Client: What chemical problem does this site pose for a binder? The target is an aminopeptidase P family N-terminal domain-containing protein from Clostridia.

Target sequence: MAPRYAHRFTKIQALMAEKNLDLLVVVNRENLIYFTGLTQIECLAVLIPREGEPCAVTFWLDAEYVQREAGLTTYGYIFPKESLGSKLVERIKAYGFGAPRI

Starting minibinder, 94 residues: GLHREKVDIPLDIDGKPVTVKEIIYAPIEGTPYAFLFIVFEFEGKEYMSIVNKVKISDILNPKVLSEIIRDALRKRIKRAERDERLLKALNKLD

A model of the two together, with the target as the first chain:
Amino acid sequence: MAPRYAHRFTKIQALMAEKNLDLLVVVNRENLIYFTGLTQIECLAVLIPREGEPCAVTFWLDAEYVQREAGLTTYGYIFPKESLGSKLVERIKAYGFGAPRI
Amino acid sequence: GLHREKVDIPLDIDGKPVTVKEIIYAPIEGTPYAFLFIVFEFEGKEYMSIVNKVKISDILNPKVLSEIIRDALRKRIKRAERDERLLKALNKLD
């Protein structure tokens, strides 16, 4: 599975490496549309690590749609026990701050 | 928990036909309020409008609920149209 706009991720990841940024959390609607092409999703965030696979976080009912249409590994939060914020924290931890977990 | 009702209600929002597909509310424990989610179809695509902190008594009043839904959909449709224009513009540059 490859991101629908893979070149846009590759470009930003190169800039992140140049500027020594480990992780970009995209929550602004305009930037989300730029990276995903999705206009139907209300609650969405995209995580872009300096290296490796970007991912998306969204409402659980939308997760399959986002994964299929944007080509991003997508994690759904289960409202009301989970939120966009709590799932983001979970996925940020999963990246391990650039330290691989084995 | 969540209170969900699947519906199929056609509406006209400022001359634009939409169909409400589902109405969901989630009570906020310890308060008279809830989150309200409205799933609707517009121009062949499915959207969700979220209305924060709505009185449960208003949700249970059909006339008040209808006005809340119409206002929420009007706002959500404007944003959907703006986002589609942005996507088309971005794709032309790509």

Consultant: The site mixes aromatic and aliphatic side chains with charged and polar ones. A binder has to cover the oily parts while giving any polar group it buries a partner to replace water. All structures and outcomes here are computed predictions, unchecked by experiment.

Client: Tell me what R76Y/R79L/N91W does to the starting binder's affinity.

Consultant: Lowers it, by prediction. These swaps make the binder's second helix more hydrophobic and less positive. Neither the start nor the mutant is placed reliably on the target, so contacts cannot explain the drop.

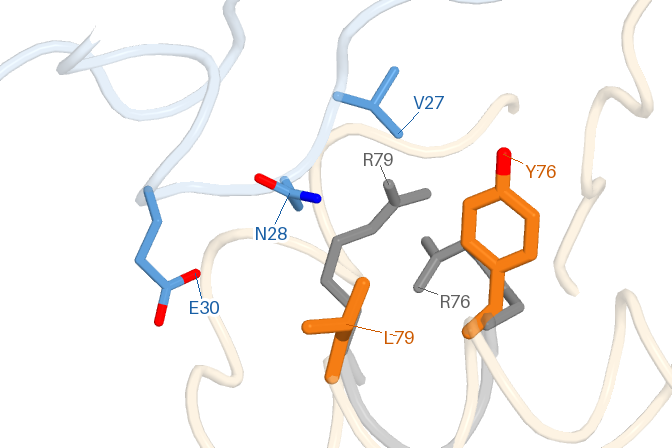
R76Y/R79L near target Val27, Asn28 and Glu30, with old side chains overlaid in gray, new ones in orange and target residues in blue. These views use one predicted model apiece and draw its polar contacts as dashes; the description keeps to bonds found in a majority of the models.

Client: Is E46P/Y47F/L90V tolerated without loss of affinity?

Consultant: No, predicted affinity falls. The binder's fifth strand loses a backbone NH and a hydroxyl, and its second helix gains valine, a poor helix former. That might strain the fold, but the binding mode remains uncertain.

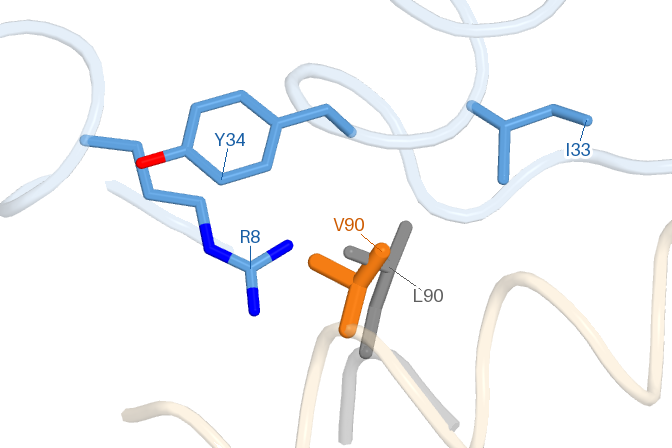
L90V with target Arg8, Ile33 and Tyr34.

Client: After R76T/R79L/L90V, how well does it bind?

Consultant: Less well than the start, the prediction suggests. The second helix loses two arginines and takes on two beta-branched residues. Again there is no dependable interface to interpret.

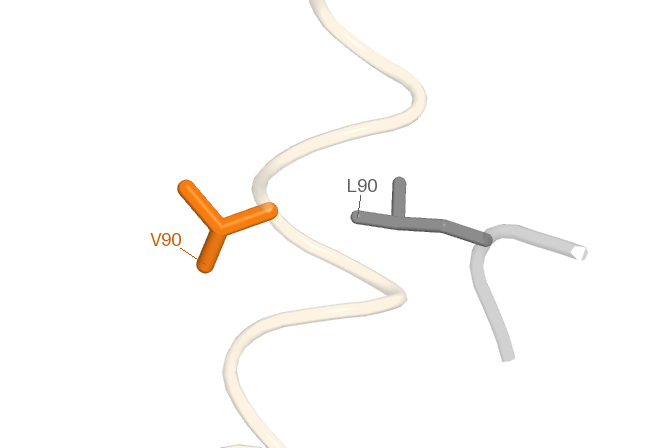
L90V, with no target residue near enough to draw.

Client: Give me a call on F37W: keep, cut, or indifferent?

Consultant: Keep; predicted binding improves greatly. The binder now has a well-defined position, with its fourth-strand Trp37 against target Phe59 and Leu61 and hydrogen-bonded to target Asp62. Indole offers a broader face than phenylalanine plus an NH donor, which plausibly suits an oily patch with an acidic edge. This becomes the best design so far.

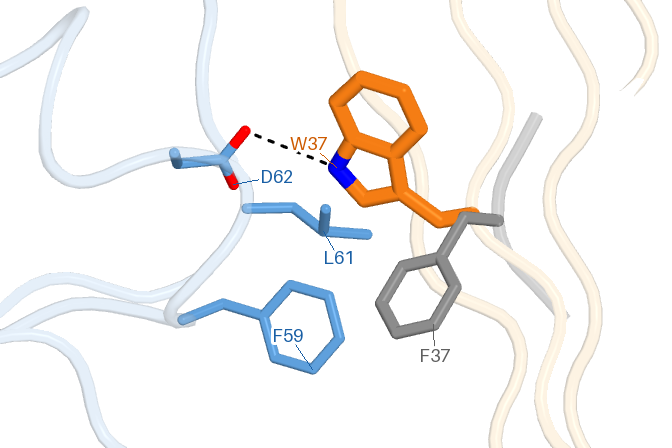
F37W with target Phe59, Leu61 and Asp62.

Client: On that background, tag R79K/L90M/D94N: better, worse or tie.

Consultant: Far worse in the prediction, and the placement becomes uncertain. Beforehand, the binder's helical Arg79 and terminal Asp94 form salt bridges with target Glu42 and Arg8 respectively, while its Leu90 rests on target Ile33 and Tyr34. These mild-looking swaps alter reach, shape and charge together, so none takes the blame alone.

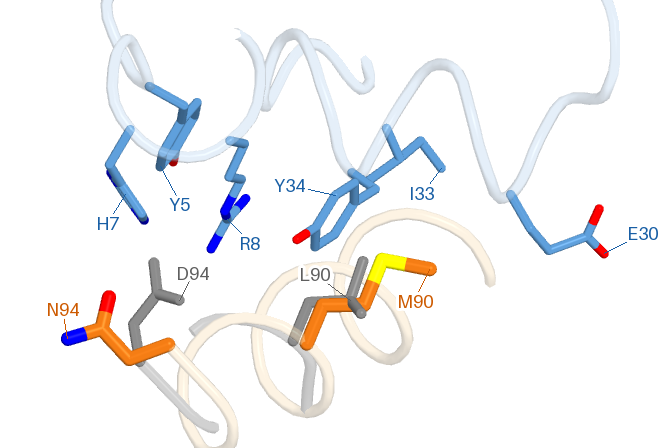
L90M/D94N with target His7, Arg8, Ile33 and Tyr34.

Client: What does F35K/Y47W/I50E do to affinity?

Consultant: Lowers it sharply, as modelled. Binder Phe35, in the fourth strand, touches target Phe59 and Phe79; lysine retains only Phe79. In the fifth strand, binder Glu50 keeps the backbone hydrogen bond to target Glu42 but leaves target Phe59 to lie against Glu42 and Cys43. Binder Trp47 preserves tyrosine's contacts. Charge beside the aromatic patch, and acid beside acid, are likely costs.

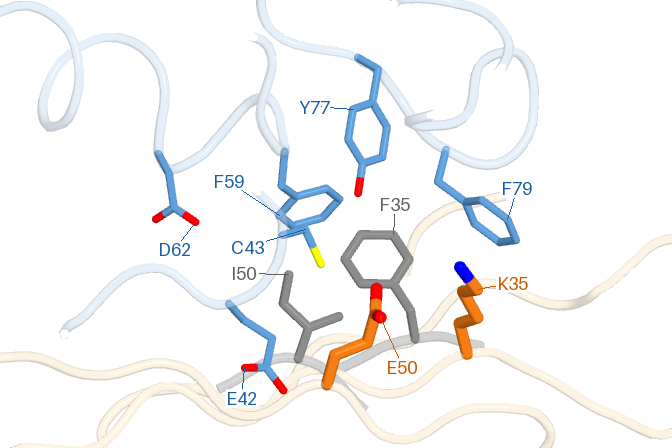
F35K/I50E with target Glu42, Cys43, Phe59 and Phe79.

Client: Is R4Q/F35Y/D71K tolerated?

Consultant: No, much of the predicted affinity is lost, along with any reliable placement. Before the swaps, binder Arg4 in the first strand only grazes target Leu61, and the binder's helical Asp71 has no lasting contact. That makes binder Phe35 the natural suspect, though this mutant does not isolate it.

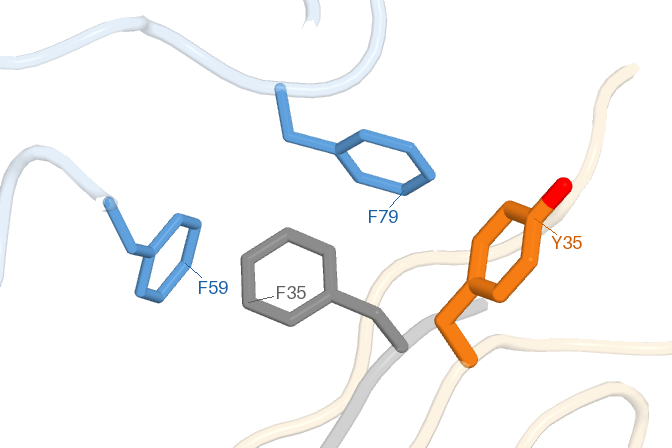
F35Y with target Phe59 and Phe79.

Client: How well does it bind after E29Q/E46N/E84Y?

Consultant: Much less well, by prediction, and its position is unresolved. All three swaps remove an acid. Binder Glu29, in a loop, only brushes target Lys81, but binder Glu46 has a backbone hydrogen bond to target Gln40, and the binder's helical Glu84 hydrogen-bonds to target Thr39. Disturbing the fit to that target loop may be responsible.

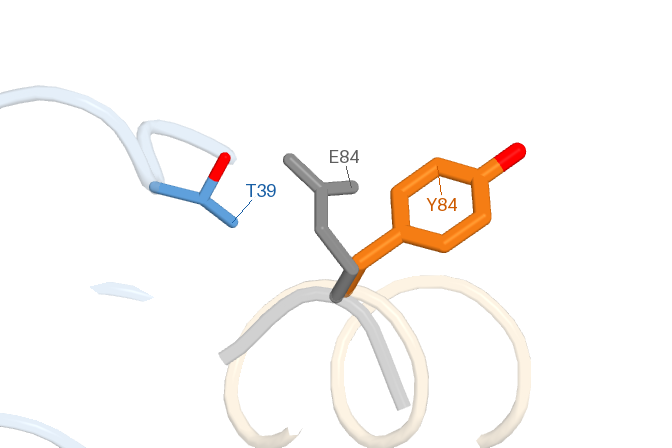
E84Y with target Thr39.

Client: Keep, cut, or indifferent on A26I?

Consultant: Cut; computed binding worsens greatly. Binder Ala26, in the third strand, has no stable contact, whereas isoleucine reaches target Phe79. Other contacts appear too, but binder Leu2, Ile24 and Ile28 lose target Trp60, Leu61 and Phe79 respectively. The extra bulk seems to shift how the sheet sits.

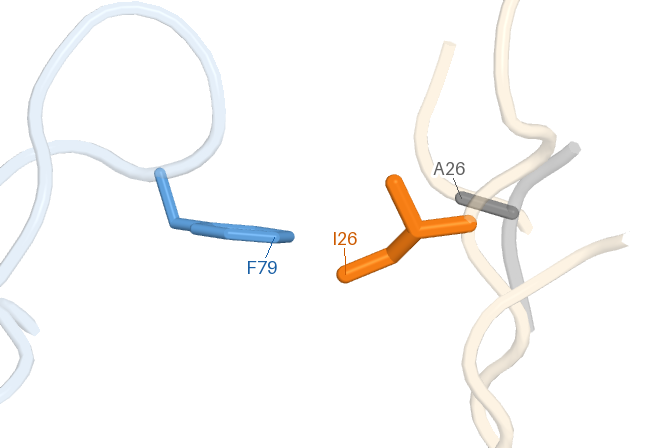
A26I with target Phe79.

Client: Tag F35Y alone: better, worse or tie.

Consultant: Worse, by a wide predicted margin. With one added hydroxyl, the binder no longer settles into a clear position. In this background, the polar tip may be hard to accommodate where phenylalanine meets target Phe59 and Phe79.

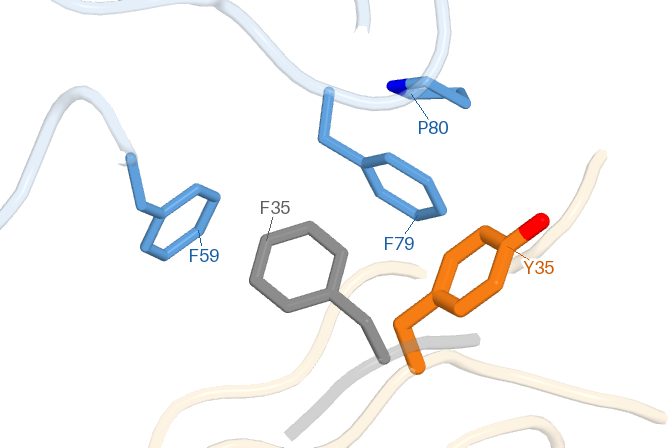
F35Y with target Phe59, Phe79 and Pro80.

Client: Tell me what A26I/I38G/L60F does to affinity.

Consultant: Raises it, according to the prediction. Binder Ile26 now meets target Phe59, while binder Ile28 gives up target Phe79 and Pro80. Binder positions 38, in the fourth strand, and 60, in the first helix, have no regular target contact before or after. Since A26I alone hurts, one or both companions may help by adjusting the fold. All three carry forward in the best design so far.

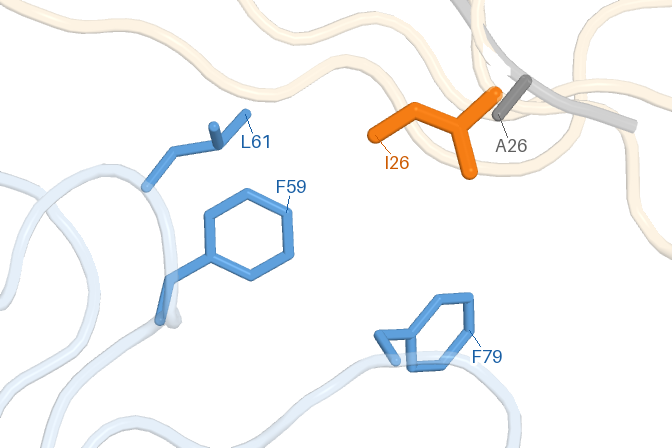
A26I with target Phe59, Leu61 and Phe79.

Client: Is L86K tolerated without loss of affinity?

Consultant: Yes, predicted affinity is about unchanged. Binder Leu86, in the second helix, lies against target Glu30; lysine does too, and also touches target Ile33. Its long hydrocarbon stem probably stands in for leucine. With no clear gain, the swap is not adopted.

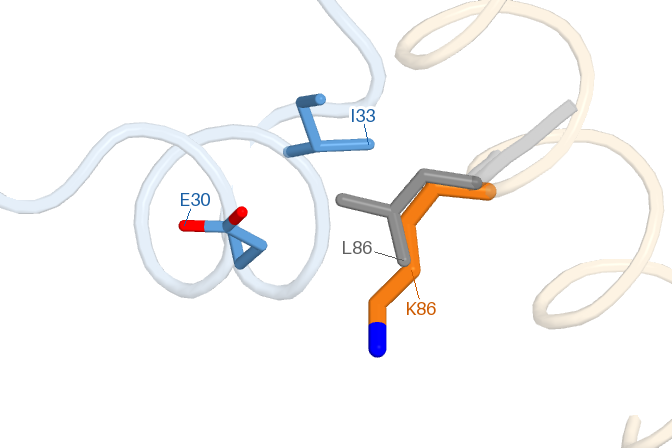
L86K with target Glu30 and Ile33.

Client: After I24M/F35Y/Y47A, how well does it bind?

Consultant: Far less well, as computed, with no trustworthy placement. Binder Ile24 normally covers target Leu61, and binder Tyr47 lies along target Thr39 and Gln40. Alanine cannot supply that ring's surface, but the other two swaps could contribute as well.

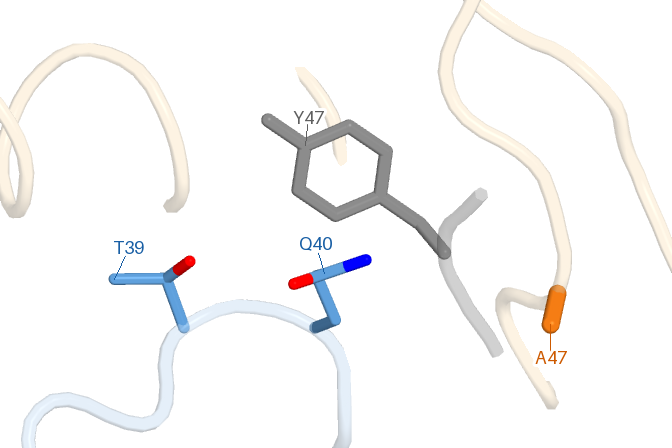
Y47A, overlaid on the earlier pose, with target Thr39 and Gln40.

Client: Your call on L2M/E46L/L87M?

Consultant: Cut; modelled binding worsens. The binder's loop residue Met2 keeps target Trp60 and adds Leu61. Its Leu46 retains the backbone bond to target Gln40, and its helical Met87 meets target Ile33, Gly37 and Thr39 just as leucine does. The contacts do not explain this loss.

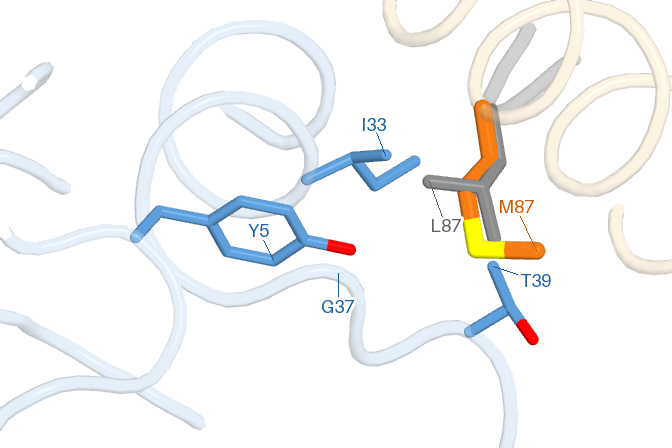
L87M with target Tyr5, Ile33, Gly37 and Thr39.

Client: Better, worse or tie for E46D/E84D/L86E?

Consultant: Much worse, by prediction. Binder Asp46 and Asp84 lose the hydrogen bonds to target Gln40 and Thr39 respectively, and binder Glu86 hardly meets target Glu30. Aspartate keeps the charge but may lack the reach, while the new glutamate probably repels the target's.

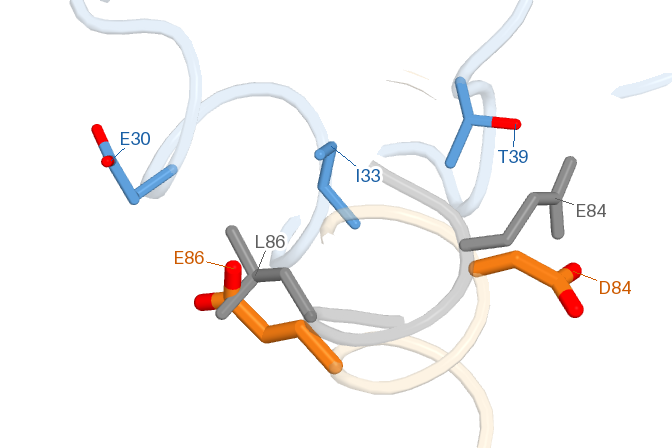
E84D/L86E with target Glu30, Ile33 and Thr39.

Client: What does I26R/E46N/Y47R do to affinity?

Consultant: Lowers it steeply in the prediction, leaving the binding mode unclear. Arginines replace the binder's isoleucine on target Phe59 and its tyrosine on target Thr39 and Gln40, and the neighbouring glutamate changes too. Flexible, charged chains are presumably poor substitutes for those packing surfaces.

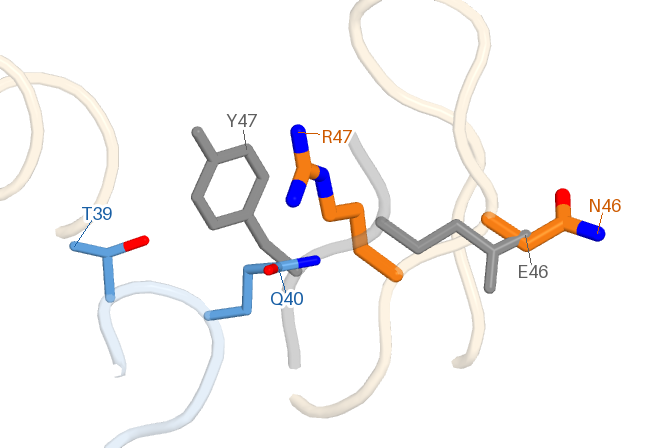
E46N/Y47R, overlaid on the earlier pose, with target Thr39 and Gln40.

Client: Is D83A tolerated?

Consultant: No, expected affinity drops. Binder Asp83, in the second helix, forms a salt bridge with target Arg29 and also touches target Ile33 and Thr39. Alanine retains only Thr39, and hydrogen bonds from binder Ile50 and Arg76 disappear. A new bridge from binder Arg82 to target Glu30 apparently fails to compensate.

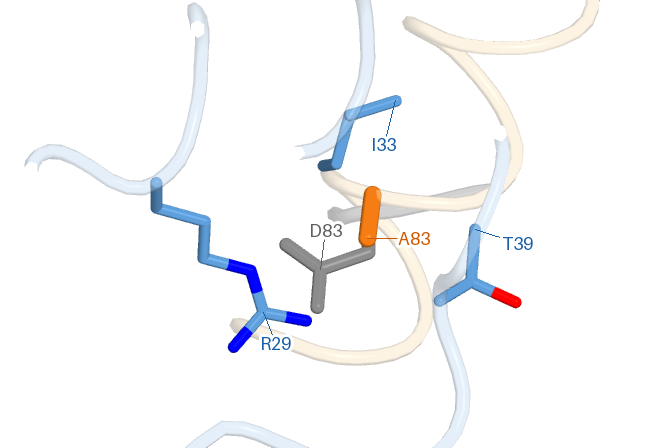
D83A with target Arg29, Ile33 and Thr39.

Client: How well does it bind after F35Y/N52G/S66E?

Consultant: Better than the best design so far, by prediction, so all three swaps stay. Binder Tyr35 keeps target Phe79 but leaves Phe59. Binder positions 52, in the fifth strand, and 66, in the second helix, make no persistent contact either way, so the contacts do not account for the gain. F35Y alone is harmful in an earlier background; perhaps the altered surroundings now make room for its hydroxyl.

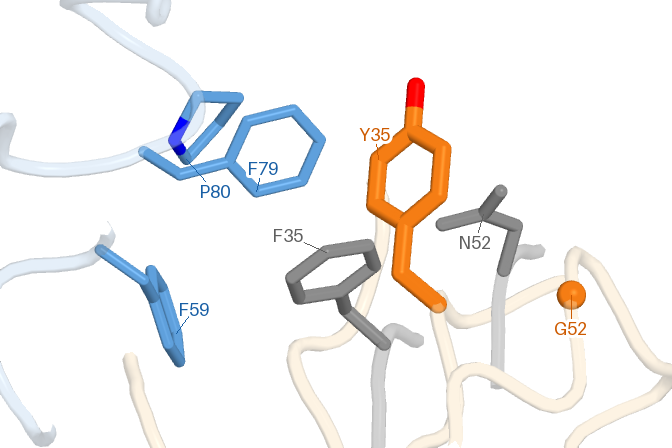
F35Y/N52G with target Phe59, Phe79 and Pro80.

Client: Keep, cut, or indifferent on Y35I/L86I/D94H?

Consultant: Cut; predicted binding weakens. Both new isoleucines retain their predecessors' partners. Binder His94, however, loses aspartate's hydrogen bond to target His7 and its salt bridge with target Arg8. That lost pairing is a plausible cause, though not an isolated one.

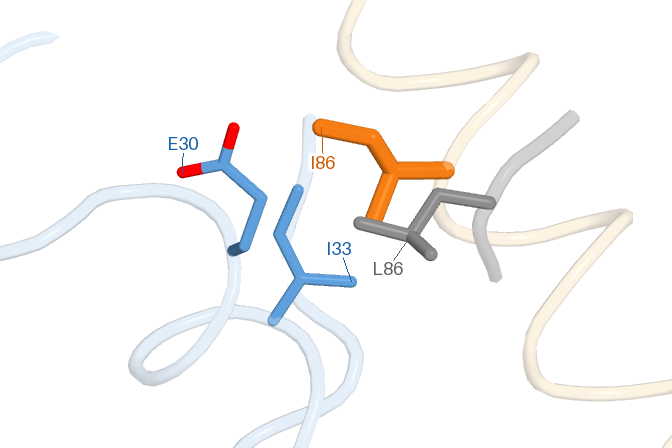
L86I with target Glu30 and Ile33.

Client: Which design comes out best overall?

Consultant: The one carrying A26I/F35Y/F37W/I38G/N52G/L60F/S66E. It is predicted to bind far better than the start, with a confidently modelled interface.

Its sequence: GLHREKVDIPLDIDGKPVTVKEIIYIPIEGTPYAYLWGVFEFEGKEYMSIVGKVKISDIFNPKVLEEIIRDALRKRIKRAERDERLLKALNKLD

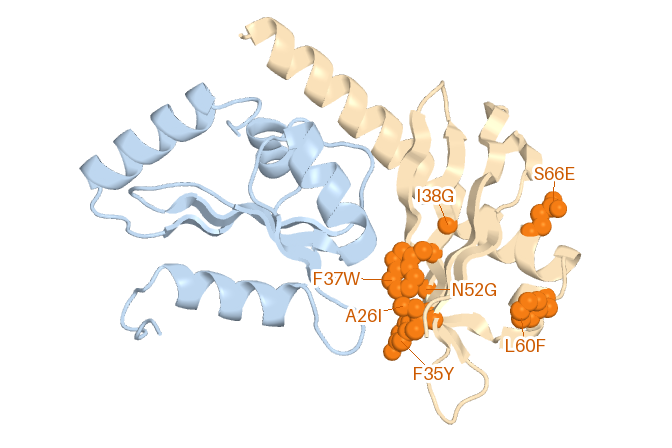
The whole final complex, with the target pale blue, the binder pale orange and side chains that differ from the start as orange spheres.

Client: So what does this target want from a binder?

Consultant: The predictions favor a largely hydrophobic face over target Phe59, Trp60, Leu61 and Phe79. Binder Trp37 has the clearest support, joined by an aromatic ring at 35 and aliphatic side chains at 2 and 24. Along the target loop from Thr39 to Glu42, they favor backbone hydrogen bonds from binder positions 46, 48 and 50, a ring at 47 and glutamate's reach at 84.

On the binder's second helix, they favor leucines at 87 and 90 around target Ile33, flanked by matched charges: binder Asp83 for target Arg29, binder Arg76 and Arg79 for target Glu42, and the binder's terminal Asp94 for target Arg8.

They disfavor removing binder Asp83 and, judging from combined swaps, putting charges against the aromatic patch, facing acid with acid or shortening polar contacts. Isoleucine at binder position 26 and tyrosine at 35 are favored only in combination, so judge each together with the surrounding fold.